The starting design was an antibody Fv that lay against a 4Fe-4S dicluster domain-containing protein from Thermoprotei, with its long third VH loop stretched along the surface. All structures and binding effects here are computational predictions, not laboratory measurements.

Target sequence: MSGEITNVISKDNGRFRVNIIIDRCKECGLCVYVCPRRVLRISNRINKLGYRTVEPAHIERCIGCRSCEYVCPDFAIFIEVVKK

Starting design: VH: QVQLVQSGAEVKKPGASVKVSCKASGYTFLLSWFHWVRQAPGQGLEWMGTIFPLVGLANYAQKFQGRVSMTRDTSTSTVYMELSSLRYEDTAVYYCARGPNNLNPYSPPPPAGSFDYWGQGTLVTVSS VL: QSVLTQPASVSGSPGQSITISCTGTSSDVLDYFGVSWYQQHPGKAPKLMIYEVNKRPSGVSSRFSGSKSGNTASLTISGLQAEDEADYYCFSYLSIDLAVFGGGTKLTVL

Backbone model:
């Protein structure tokens, strides 16, 4: 099963990239609550653990604050600065 | 109905600290960002930072990094801003304001990016 | 220097329309979801008039409207009234540690 390493959802807005490690997300909603720009929502996608994973519904709003990364107890979401 | 009620005016000497409180009422305190904005006499508005009470996550404007601390007391629905090493130029009215909240993580996120409720302001005067 | 530049003052007569500009140093500064406008009367807290460029909160008169073109956001007040005399600030939240108000515009109603 060599394809398991590609279980990350990524979207970027040219400045910041939101990455979700699908099978770590446990549907707690903390990242959605904390996002000051309302970028995120819990999706209909079911992961291997039976949880609905979070998704970047409005990536254009992201300001790269990393609040979502900070609060996630499962380390399922992280932010990258898109170079240039 | 949301109300933000701030502590009363203060007079401080240079080098002292001040701690301003902002008590929220009317709805869910924990799931809103609370912002601090100051205004020196005759000057414009200046953003200082913000706190998310559920986890106590705070973010500060670079200008105030190292001098400002934002905290909360969840039992009293109160956020605090403490500014240390006061200078004469810190004389200002200090406002707390509420940012938008995210009440339902399953629905499409509503628009954001505004301060819809403000406290009455707290005058802090720094003088010798 | 402010990242958002506003004229220091504007004036108009009752019944006229006026426009207050807010110009960013680049188009990124005026992110569609981050531009809001606040009215402040002397001695009072600011009041939100426009959010997300062109949306009005409940209770704000339809005489207030907002727009954006390129690096410039605009607040337009039609049917100018004496009570509109106040300071007006634009606002944008640029990054976790950078949220900026414009320098403010004093509106005088003559």
């Amino acid at each position: 099963m060599s394809g398991e390493i590609t279980n990350v959802i990524s979207k970027d807005n040219g400045r910041f990239r939101v990455n979700i490690i699908i099978d770590r997300c446990k549907e707690c909603g903390l990242c959605v609550y904390v996002c000051p720009r309302r970028v995120l929502r819990i999706s209909n996608r079911i992961n291997k653990l039976g949880y609905r994973t979070v998704e970047p519904a409005h990536i254009e709003r992201c300001i790269g604050c990393r609040s979502c990364e900070y609060v996630c107890p499962d380390f399922a979401i992280f932010i990258e600065v898109v170079k240039k | 109905q949301v109300q933000l009620v701030q502590s009363g005016a203060e007079v401080k000497k240079p080098g002292a600290s001040v701690k301003v409180s902002c008590k929220a009422s009317g709805y869910t305190f924990l799931l809103s960002w609370f912002h601090w904005v100051r205004q020196a006499p005759g000057q414009g508005l200046e953003w200082m930072g913000t706190i998310f009470p559920l986890v106590g996550l705070a973010n500060y404007a670079q200008k105030f990094q190292g001098r400002v601390s934002m905290t909360r007391d969840t039992s009293t629905s109160t956020v605090y801003m403490e500014l240390s090493s006061l200078r004469y130029e810190d004389t200002a009215v200090y406002y707390c304001a509420r940012g938008p909240n995210n009440l339902n993580p399953y629905s499409p996120p509503p628009p954001a990016g505004s301060f819809d409720y403000w406290g009455q302001g707290t005058l802090v005067t720094v003088s010798s | 220097q402010s990242v958002l530049t506003q004229p220091a003052s504007v004036s108009g007569s009752p019944g006229q329309s006026i426009t207050i500009s807010c110009t960013g140093t680049s188009s990124d500064v005026l992110d569609y979801f981050g531009v809001s406008w606040y009215q402040q009367h002397p001695g009072k807290a600011p009041k939100l008039m426009i959010y997300e460029v062109n949306k009005r909160p409940s209770g704000v008169s339809s005489r207030f409207s907002g727009s954006k073109s390129g690096n410039t956001a605009s607040l337009t007040i039609s049917g100018l009234q004496a009570e509109d005399e106040a300071d007006y600030y634009c606002f944008s939240y640029l990054s976790i540690d950078l949220a900026v108000f414009g320098g403010g515009t004093k509106l005088t109603v003559l």

Numbering runs sequentially along each chain; binder residues carry VH or VL, and unlabelled residues are the target's. VH Leu31, Trp33 and Phe52 covered a hydrophobic patch around Tyr33 and Val34, and VH Leu57 reached Ser67 and Tyr70. In the long loop, VH Pro105 made a main-chain hydrogen bond with Ile42, VH Tyr106 bonded to Glu27, and VH Pro109, Pro110 and Ala112 gathered around Arg38. VL Asp31 formed salt bridges with Arg15 and Arg37.

The first candidate, VH F52K/N102S/S107W, was predicted to weaken binding greatly. VH Phe52 had rested on Tyr33 and Val34, VH Asn102 had met Arg38, and VH Ser107 had only grazed Arg41. The candidate could not be placed reliably; putting a charge on the hydrophobic patch was one plausible cause.

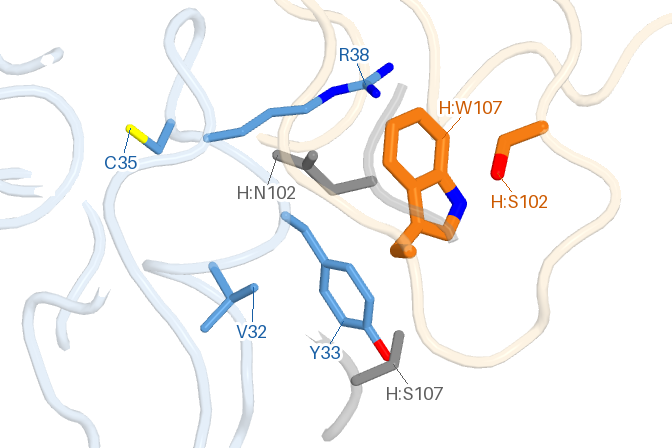
VH S107W and N102S overlaid on the parent pose near Val32, Tyr33, Cys35 and Arg38, with old side chains gray, new ones orange and target residues blue. Dashes in these pictures mark polar contacts in a single prediction; only those that persist from model to model count as bonds in the text.

Modeling suggested that, upon VH N102Q, the binder retained about the same affinity. The longer amide lay against Val32 instead of Arg38, apparently an even trade. The parent sequence was kept.

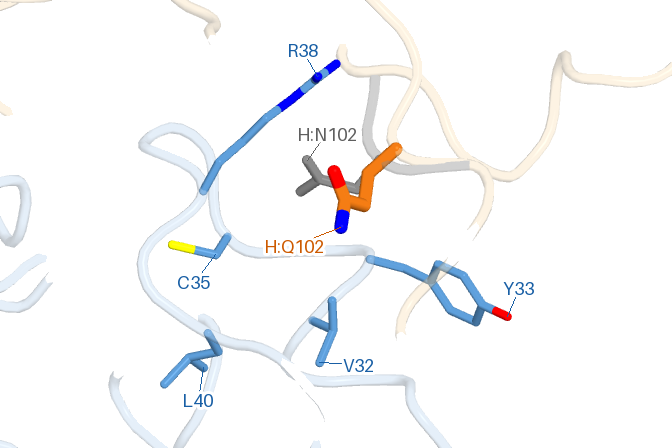
VH N102Q beside Val32, Tyr33, Cys35, Arg38 and Leu40.

Given VH P110K, the candidate was expected to fall far short of the parent sequence. The proline had sat against Arg38 while its backbone bonded to Arg61. No dependable pose emerged with lysine, which may have both slackened the loop and repelled those arginines.

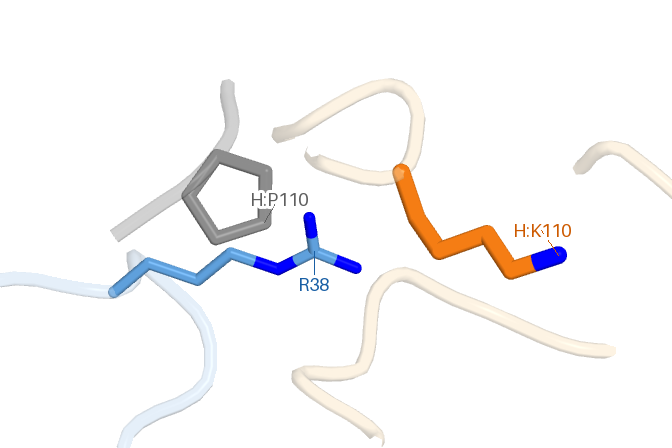
VH P110K overlaid on the parent pose beside Arg38.

With VH P100A/A112P and VL I96A, the model expected diminished binding. VH Pro100 had brushed Arg38, VH Ala112 had contacted Arg37 and Arg38, and VL Ile96 had covered Cys65. The new pose was uncertain, leaving altered loop shape and lost hydrophobic surface as possible explanations.

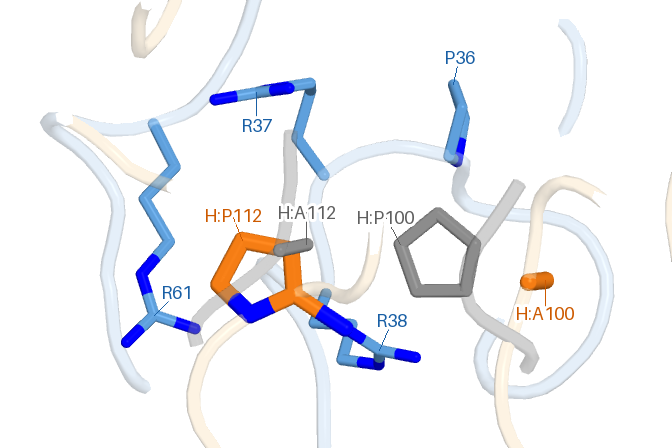
VH A112P and P100A with Pro36, Arg37, Arg38 and Arg61.

Engineered into the parent sequence, VH V55I/P100N and VL F33Y tightened predicted binding. VH Ile55 settled against Tyr70 and Val71, where valine had hardly reached Val71. VH Asn100 made a backbone hydrogen bond to Arg38, and VL Tyr33 bonded to Arg37, whereas phenylalanine had lain on Glu60 and Arg61. VH Leu103 also met Val32 and Arg38, and the VL Leu94 backbone bonded to Arg37. Together these gains seemed to outweigh the lost salt bridge between VL Asp31 and Arg37. This candidate became the parent sequence.

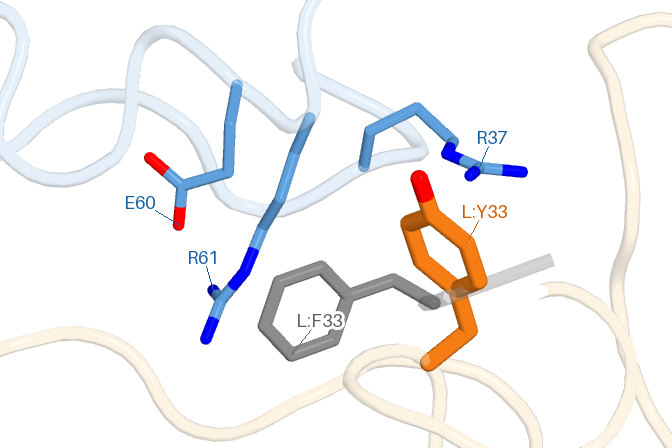
VL F33Y with Arg37, Glu60 and Arg61.

VH A58T likely made a better binder than the parent sequence. Neither alanine nor threonine kept contact with the target, so the effect was presumably indirect. VH Pro108 gained contact with Arg41 and VH Pro109 with Leu40, while the VL Leu94 bond to Arg37 disappeared. The mutation was carried forward.

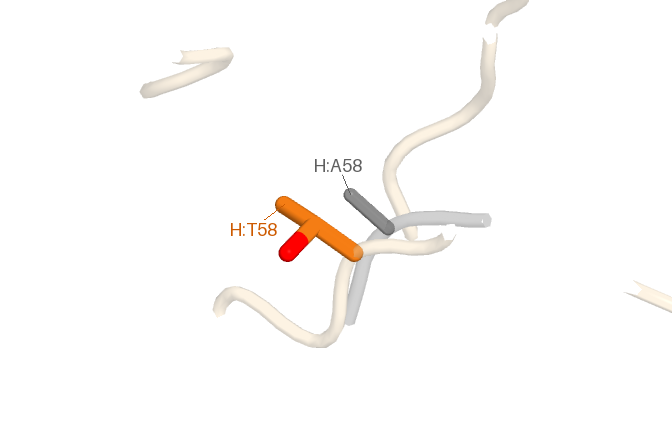
VH A58T, with no target residue near enough to draw.

VH G99N/P111S with VL D97N weakened predicted binding. VH position 99 and VL position 97 had no lasting target contact before or after, and VH Ser111 skimmed Arg38 much as proline had. However, VH Asn100 and Leu103 let go of Arg38, and VH Pro108 left Arg41. The long loop may have been unsettled beyond what a new salt bridge from VL Glu52 to Arg38 could repay.

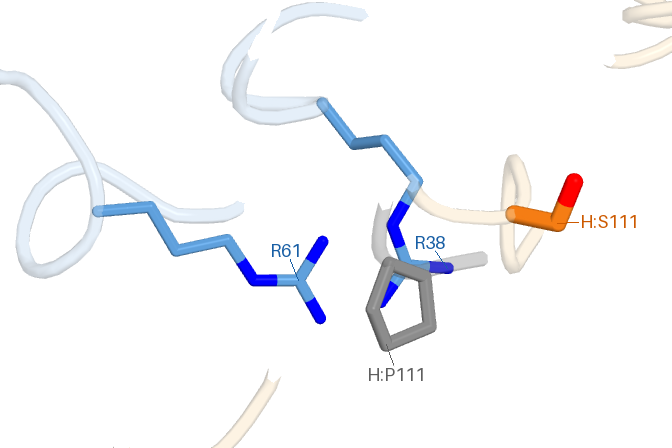
VH P111S beside Arg38 and Arg61.

Upon VH L31W/W33V/F52S, modeling suggested a large loss of affinity. All three original residues had covered Tyr33 or Val34, and VH Trp33 had hydrogen-bonded to the Val34 backbone. Valine could not supply that side-chain bond, and serine offered little hydrophobic surface, which may explain why no convincing complex was found.

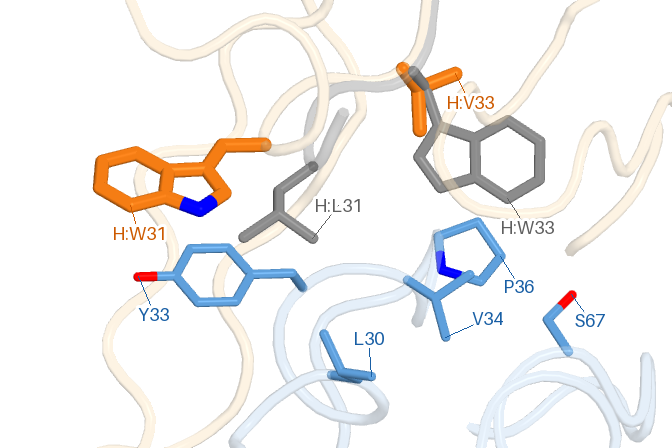
VH W33V and L31W overlaid on the parent pose near Leu30, Tyr33, Val34, Pro36 and Ser67.

The candidate carrying VH F52L/P109K/P111Y was expected to bind far less well than the parent sequence. VH Leu52 kept Val34 but lost Tyr33. VH Pro109 had nestled among Arg38, Leu40 and His58, its backbone bonded to Arg61, whereas lysine merely brushed Arg38. VH Tyr111 leaned more fully on Arg38, but the binder shifted, separating VH Leu31 from Tyr33 and VH Trp33 from Val34. Both the loop and the hydrophobic patch appeared to suffer.

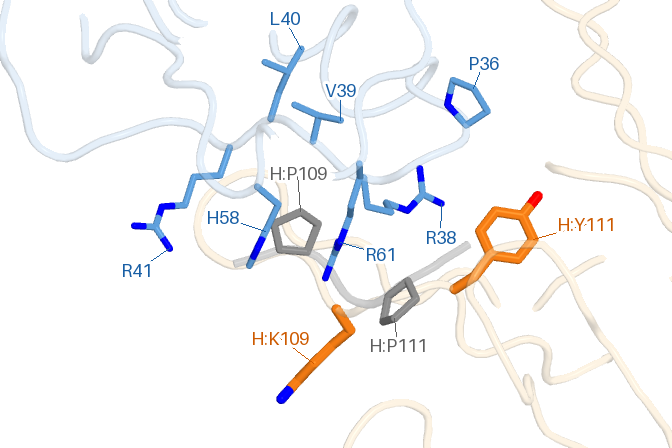
VH P109K and P111Y with Pro36, Arg38, Val39, Leu40, Arg41, His58 and Arg61.

Given VH I55R and VL Y93F/I96L, the model expected sharply diminished binding. VH Ile55 had touched Val71, VL Tyr93 had lightly met Pro36 and Arg37, and VL Ile96 had rested on Pro36 and Cys65. Arginine seemed ill suited to a nonpolar contact, but without a trustworthy pose the cause stayed open.

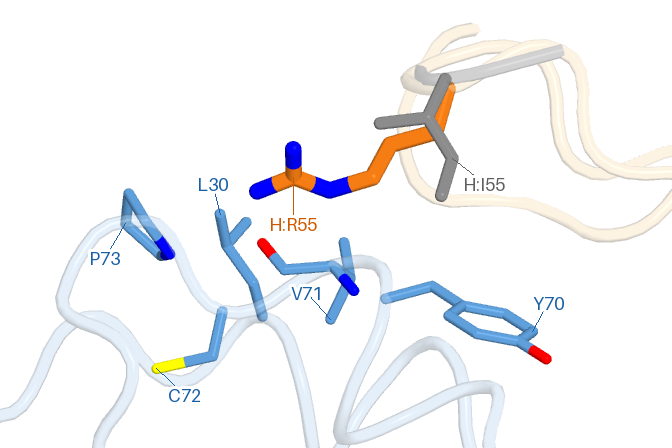
VH I55R overlaid on the parent pose near Leu30, Tyr70, Val71, Cys72 and Pro73.

Introducing VH L54Y/P109W and VL I96F loosened predicted binding considerably. VH Tyr54 kept leucine's contact with Leu30 and added Val71, while VL Phe96 kept Cys65 but lost Pro36. VH Trp109 gave up proline's contacts for a glancing touch on Arg61, suggesting that a large ring did not fit there.

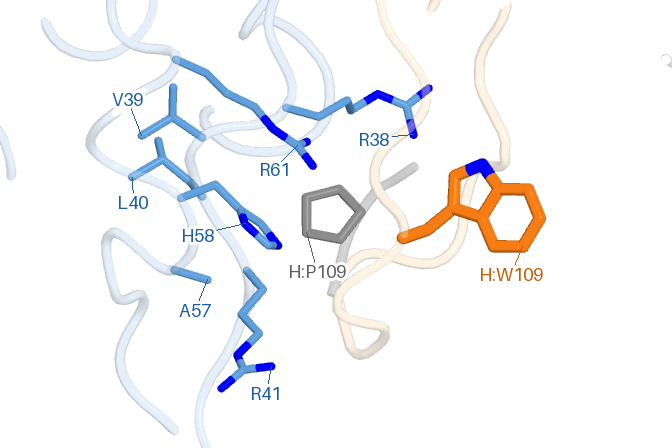
VH P109W with Arg38, Val39, Leu40, Arg41, Ala57, His58 and Arg61.

VH N101G/S107K/P111S likely gave a much poorer binder than the parent sequence. The original residues had only fringe contacts, with Tyr33, Arg38, Arg41 and Arg61, yet the candidate had no well-defined pose. A more flexible loop, or a lysine near Arg41, could have been responsible.

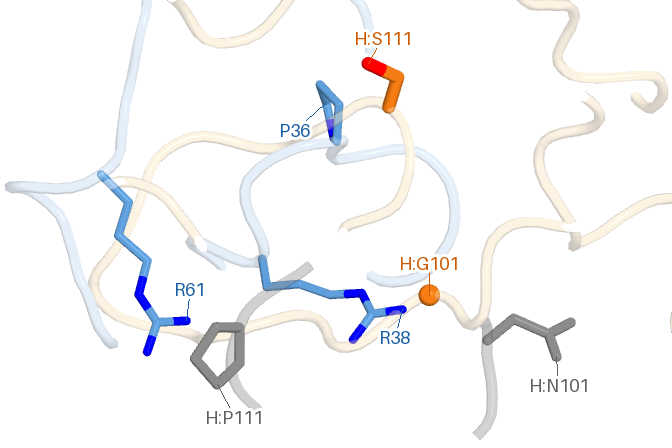
VH P111S and N101G overlaid on the parent pose near Pro36, Arg38 and Arg61.

VL Y32K was predicted to weaken binding severely. Neither side chain held a steady contact with the target, so contacts did not explain the result. Added positive charge facing an arginine-rich surface was one possibility.

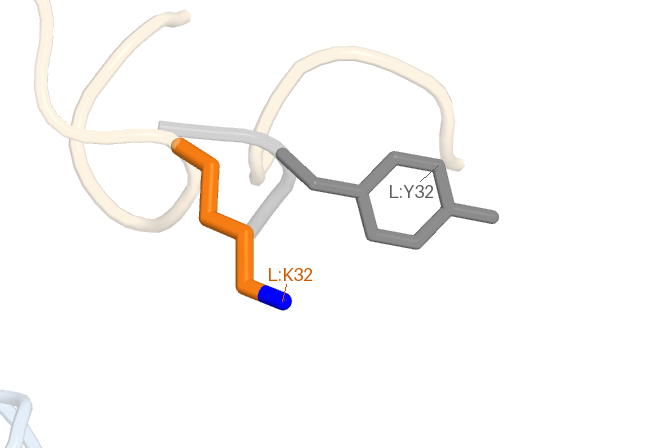
VL Y32K, with no target residue in drawing range.

Modeling suggested that, with VH L57F/P109T/A112Y, the binder lost much of its affinity. The pose moved: VH Phe57 met Ile63 and Cys65 in place of Ser67, and VH Tyr112 spread from Arg38 onto Arg37 and Arg61. VH Thr109 only skimmed His58 and Arg61, and the contacts of VH Trp33 with Val34 and VH Phe52 with Tyr33 were lost. The added aromatic contacts apparently did not compensate.

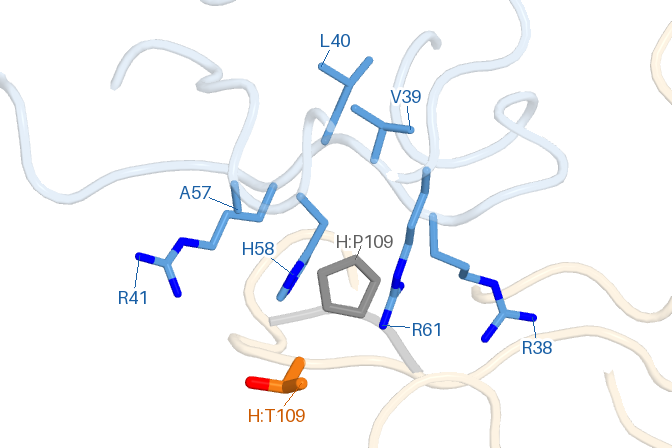
VH P109T with Arg38, Val39, Leu40, Arg41, Ala57, His58 and Arg61.

Given VH P109G alone, the candidate was expected to fall short of the parent sequence. Glycine lost Leu40, His58 and the backbone bond to Arg61, staying only loosely near Arg38 and Arg61. Like lysine, tryptophan and threonine, it failed to reproduce proline's contacts, suggesting that the compact, rigid ring both filled this spot and oriented the backbone.

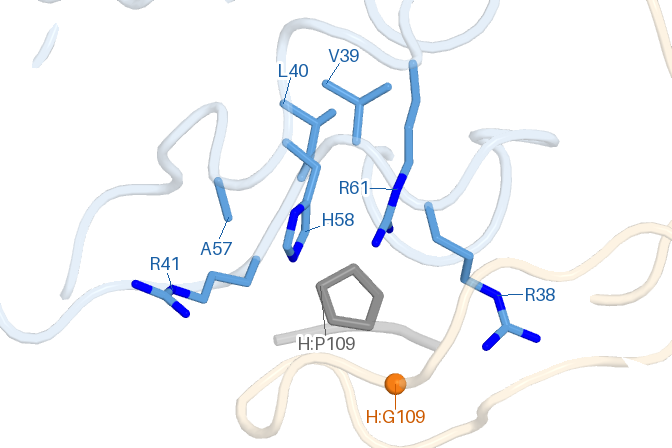
VH P109G with Arg38, Val39, Leu40, Arg41, Ala57, His58 and Arg61.

For VH L54M/I55V with VL D31T, the model expected greatly diminished binding. VH Met54 still touched Leu30, the shorter VH Val55 scarcely reached Val71, and VL position 31 remained without steady contact. Elsewhere, VH Pro108 left Arg41 and VH Pro109 left Leu40. These modest changes did not fully account for so large a drop.

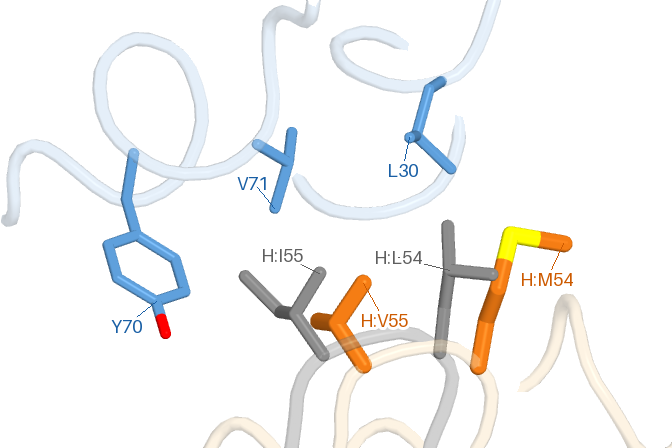
VH L54M and I55V with Leu30, Tyr70 and Val71.

Built into the parent sequence, VH L57Y/N100T and VL Y33Q tightened predicted binding substantially. VH Tyr57 lay on Cys65 instead of Ser67. VH Thr100 kept the backbone bond to Arg38 and added one through its hydroxyl. VL Gln33 bonded to the Arg37 backbone and rested against Arg61, which tyrosine had by then only grazed.

The binder shifted, bringing VH Leu31 onto Val34, VH Trp33 onto Cys65 and VH Phe52 onto Ser67, while VH Phe52 left Tyr33 and VH Leu54 left Leu30. A partly similar shift had accompanied a predicted loss with VH L57F/P109T/A112Y, so the new hydrogen bonds and the retained VH Pro109 may have made the difference, though no mutation was isolated. This candidate became the parent sequence.

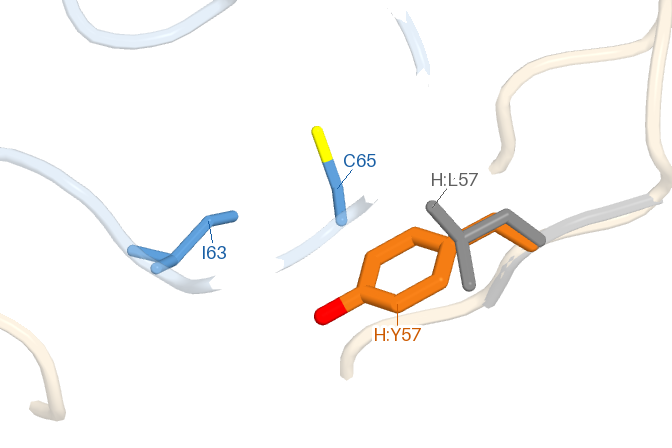
VH L57Y near Ile63 and Cys65, with the previous binder overlaid on the new pose.

VH W33V/N101W/P105I likely produced a far poorer binder than the parent sequence. VH Val33 lost tryptophan's bond to the Val34 backbone and its contacts with Pro36 and Cys65. VH Trp101 still touched Tyr33 but lacked asparagine's hydrogen bonds to it. VH Ile105 preserved proline's contacts with Val32 and Ile42 and added Gly29, so the other two mutations seemed likelier causes. The pose also slid, pulling VH Leu31 and Phe52 off Val34.

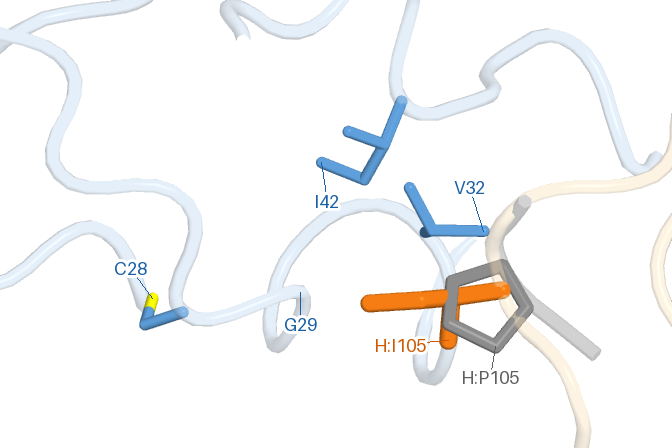
VH P105I with Cys28, Gly29, Val32 and Ile42.

The best design overall carried VH V55I/L57Y/A58T/P100T and VL F33Q. It had a confidently modelled interface and was predicted to bind far better than the starting design.

Final design: VH: QVQLVQSGAEVKKPGASVKVSCKASGYTFLLSWFHWVRQAPGQGLEWMGTIFPLIGYTNYAQKFQGRVSMTRDTSTSTVYMELSSLRYEDTAVYYCARGTNNLNPYSPPPPAGSFDYWGQGTLVTVSS VL: QSVLTQPASVSGSPGQSITISCTGTSSDVLDYQGVSWYQQHPGKAPKLMIYEVNKRPSGVSSRFSGSKSGNTASLTISGLQAEDEADYYCFSYLSIDLAVFGGGTKLTVL

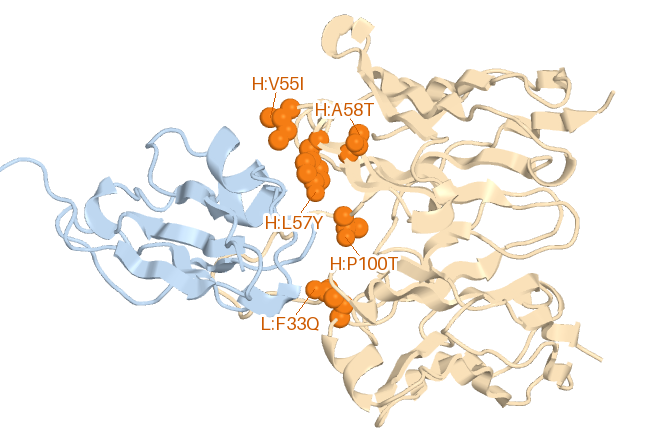
The final complex, with the target pale blue, the binder pale orange and side chains differing from the start as orange spheres.

The predictions favored hydrophobic cover over Tyr33, Val34, Pro36, Cys65 and Tyr70, supplied by VH Leu31, Trp33, Phe52, Leu54, Ile55 and Tyr57. They also favored hydrogen bonds to exposed target backbone: VH Trp33 to Val34, VH Asn101 to Tyr33, VH Pro105 to Ile42, VL Gln33 to Arg37 and VL Tyr32 to Glu60. Around the arginines, neutral polar or acidic side chains fitted the models, with VH Thr100 and VL Glu52 engaging Arg38 and VL Asp97 pairing with Arg15. VH Tyr106 offered a ring for Ile42 and a hydrogen bond to Glu27.

Single mutations gave the clearest guidance, favoring VH Pro109, Pro110 and Thr58 and VL Tyr32, while VH position 102 accepted either amide. The predictions argued against replacing those prolines and, less directly, against shrinking VH Trp33 or Phe52. They also argued against adding positive charge against this arginine-rich face: every candidate that introduced lysine or arginine was expected to bind far worse, although most carried other mutations too.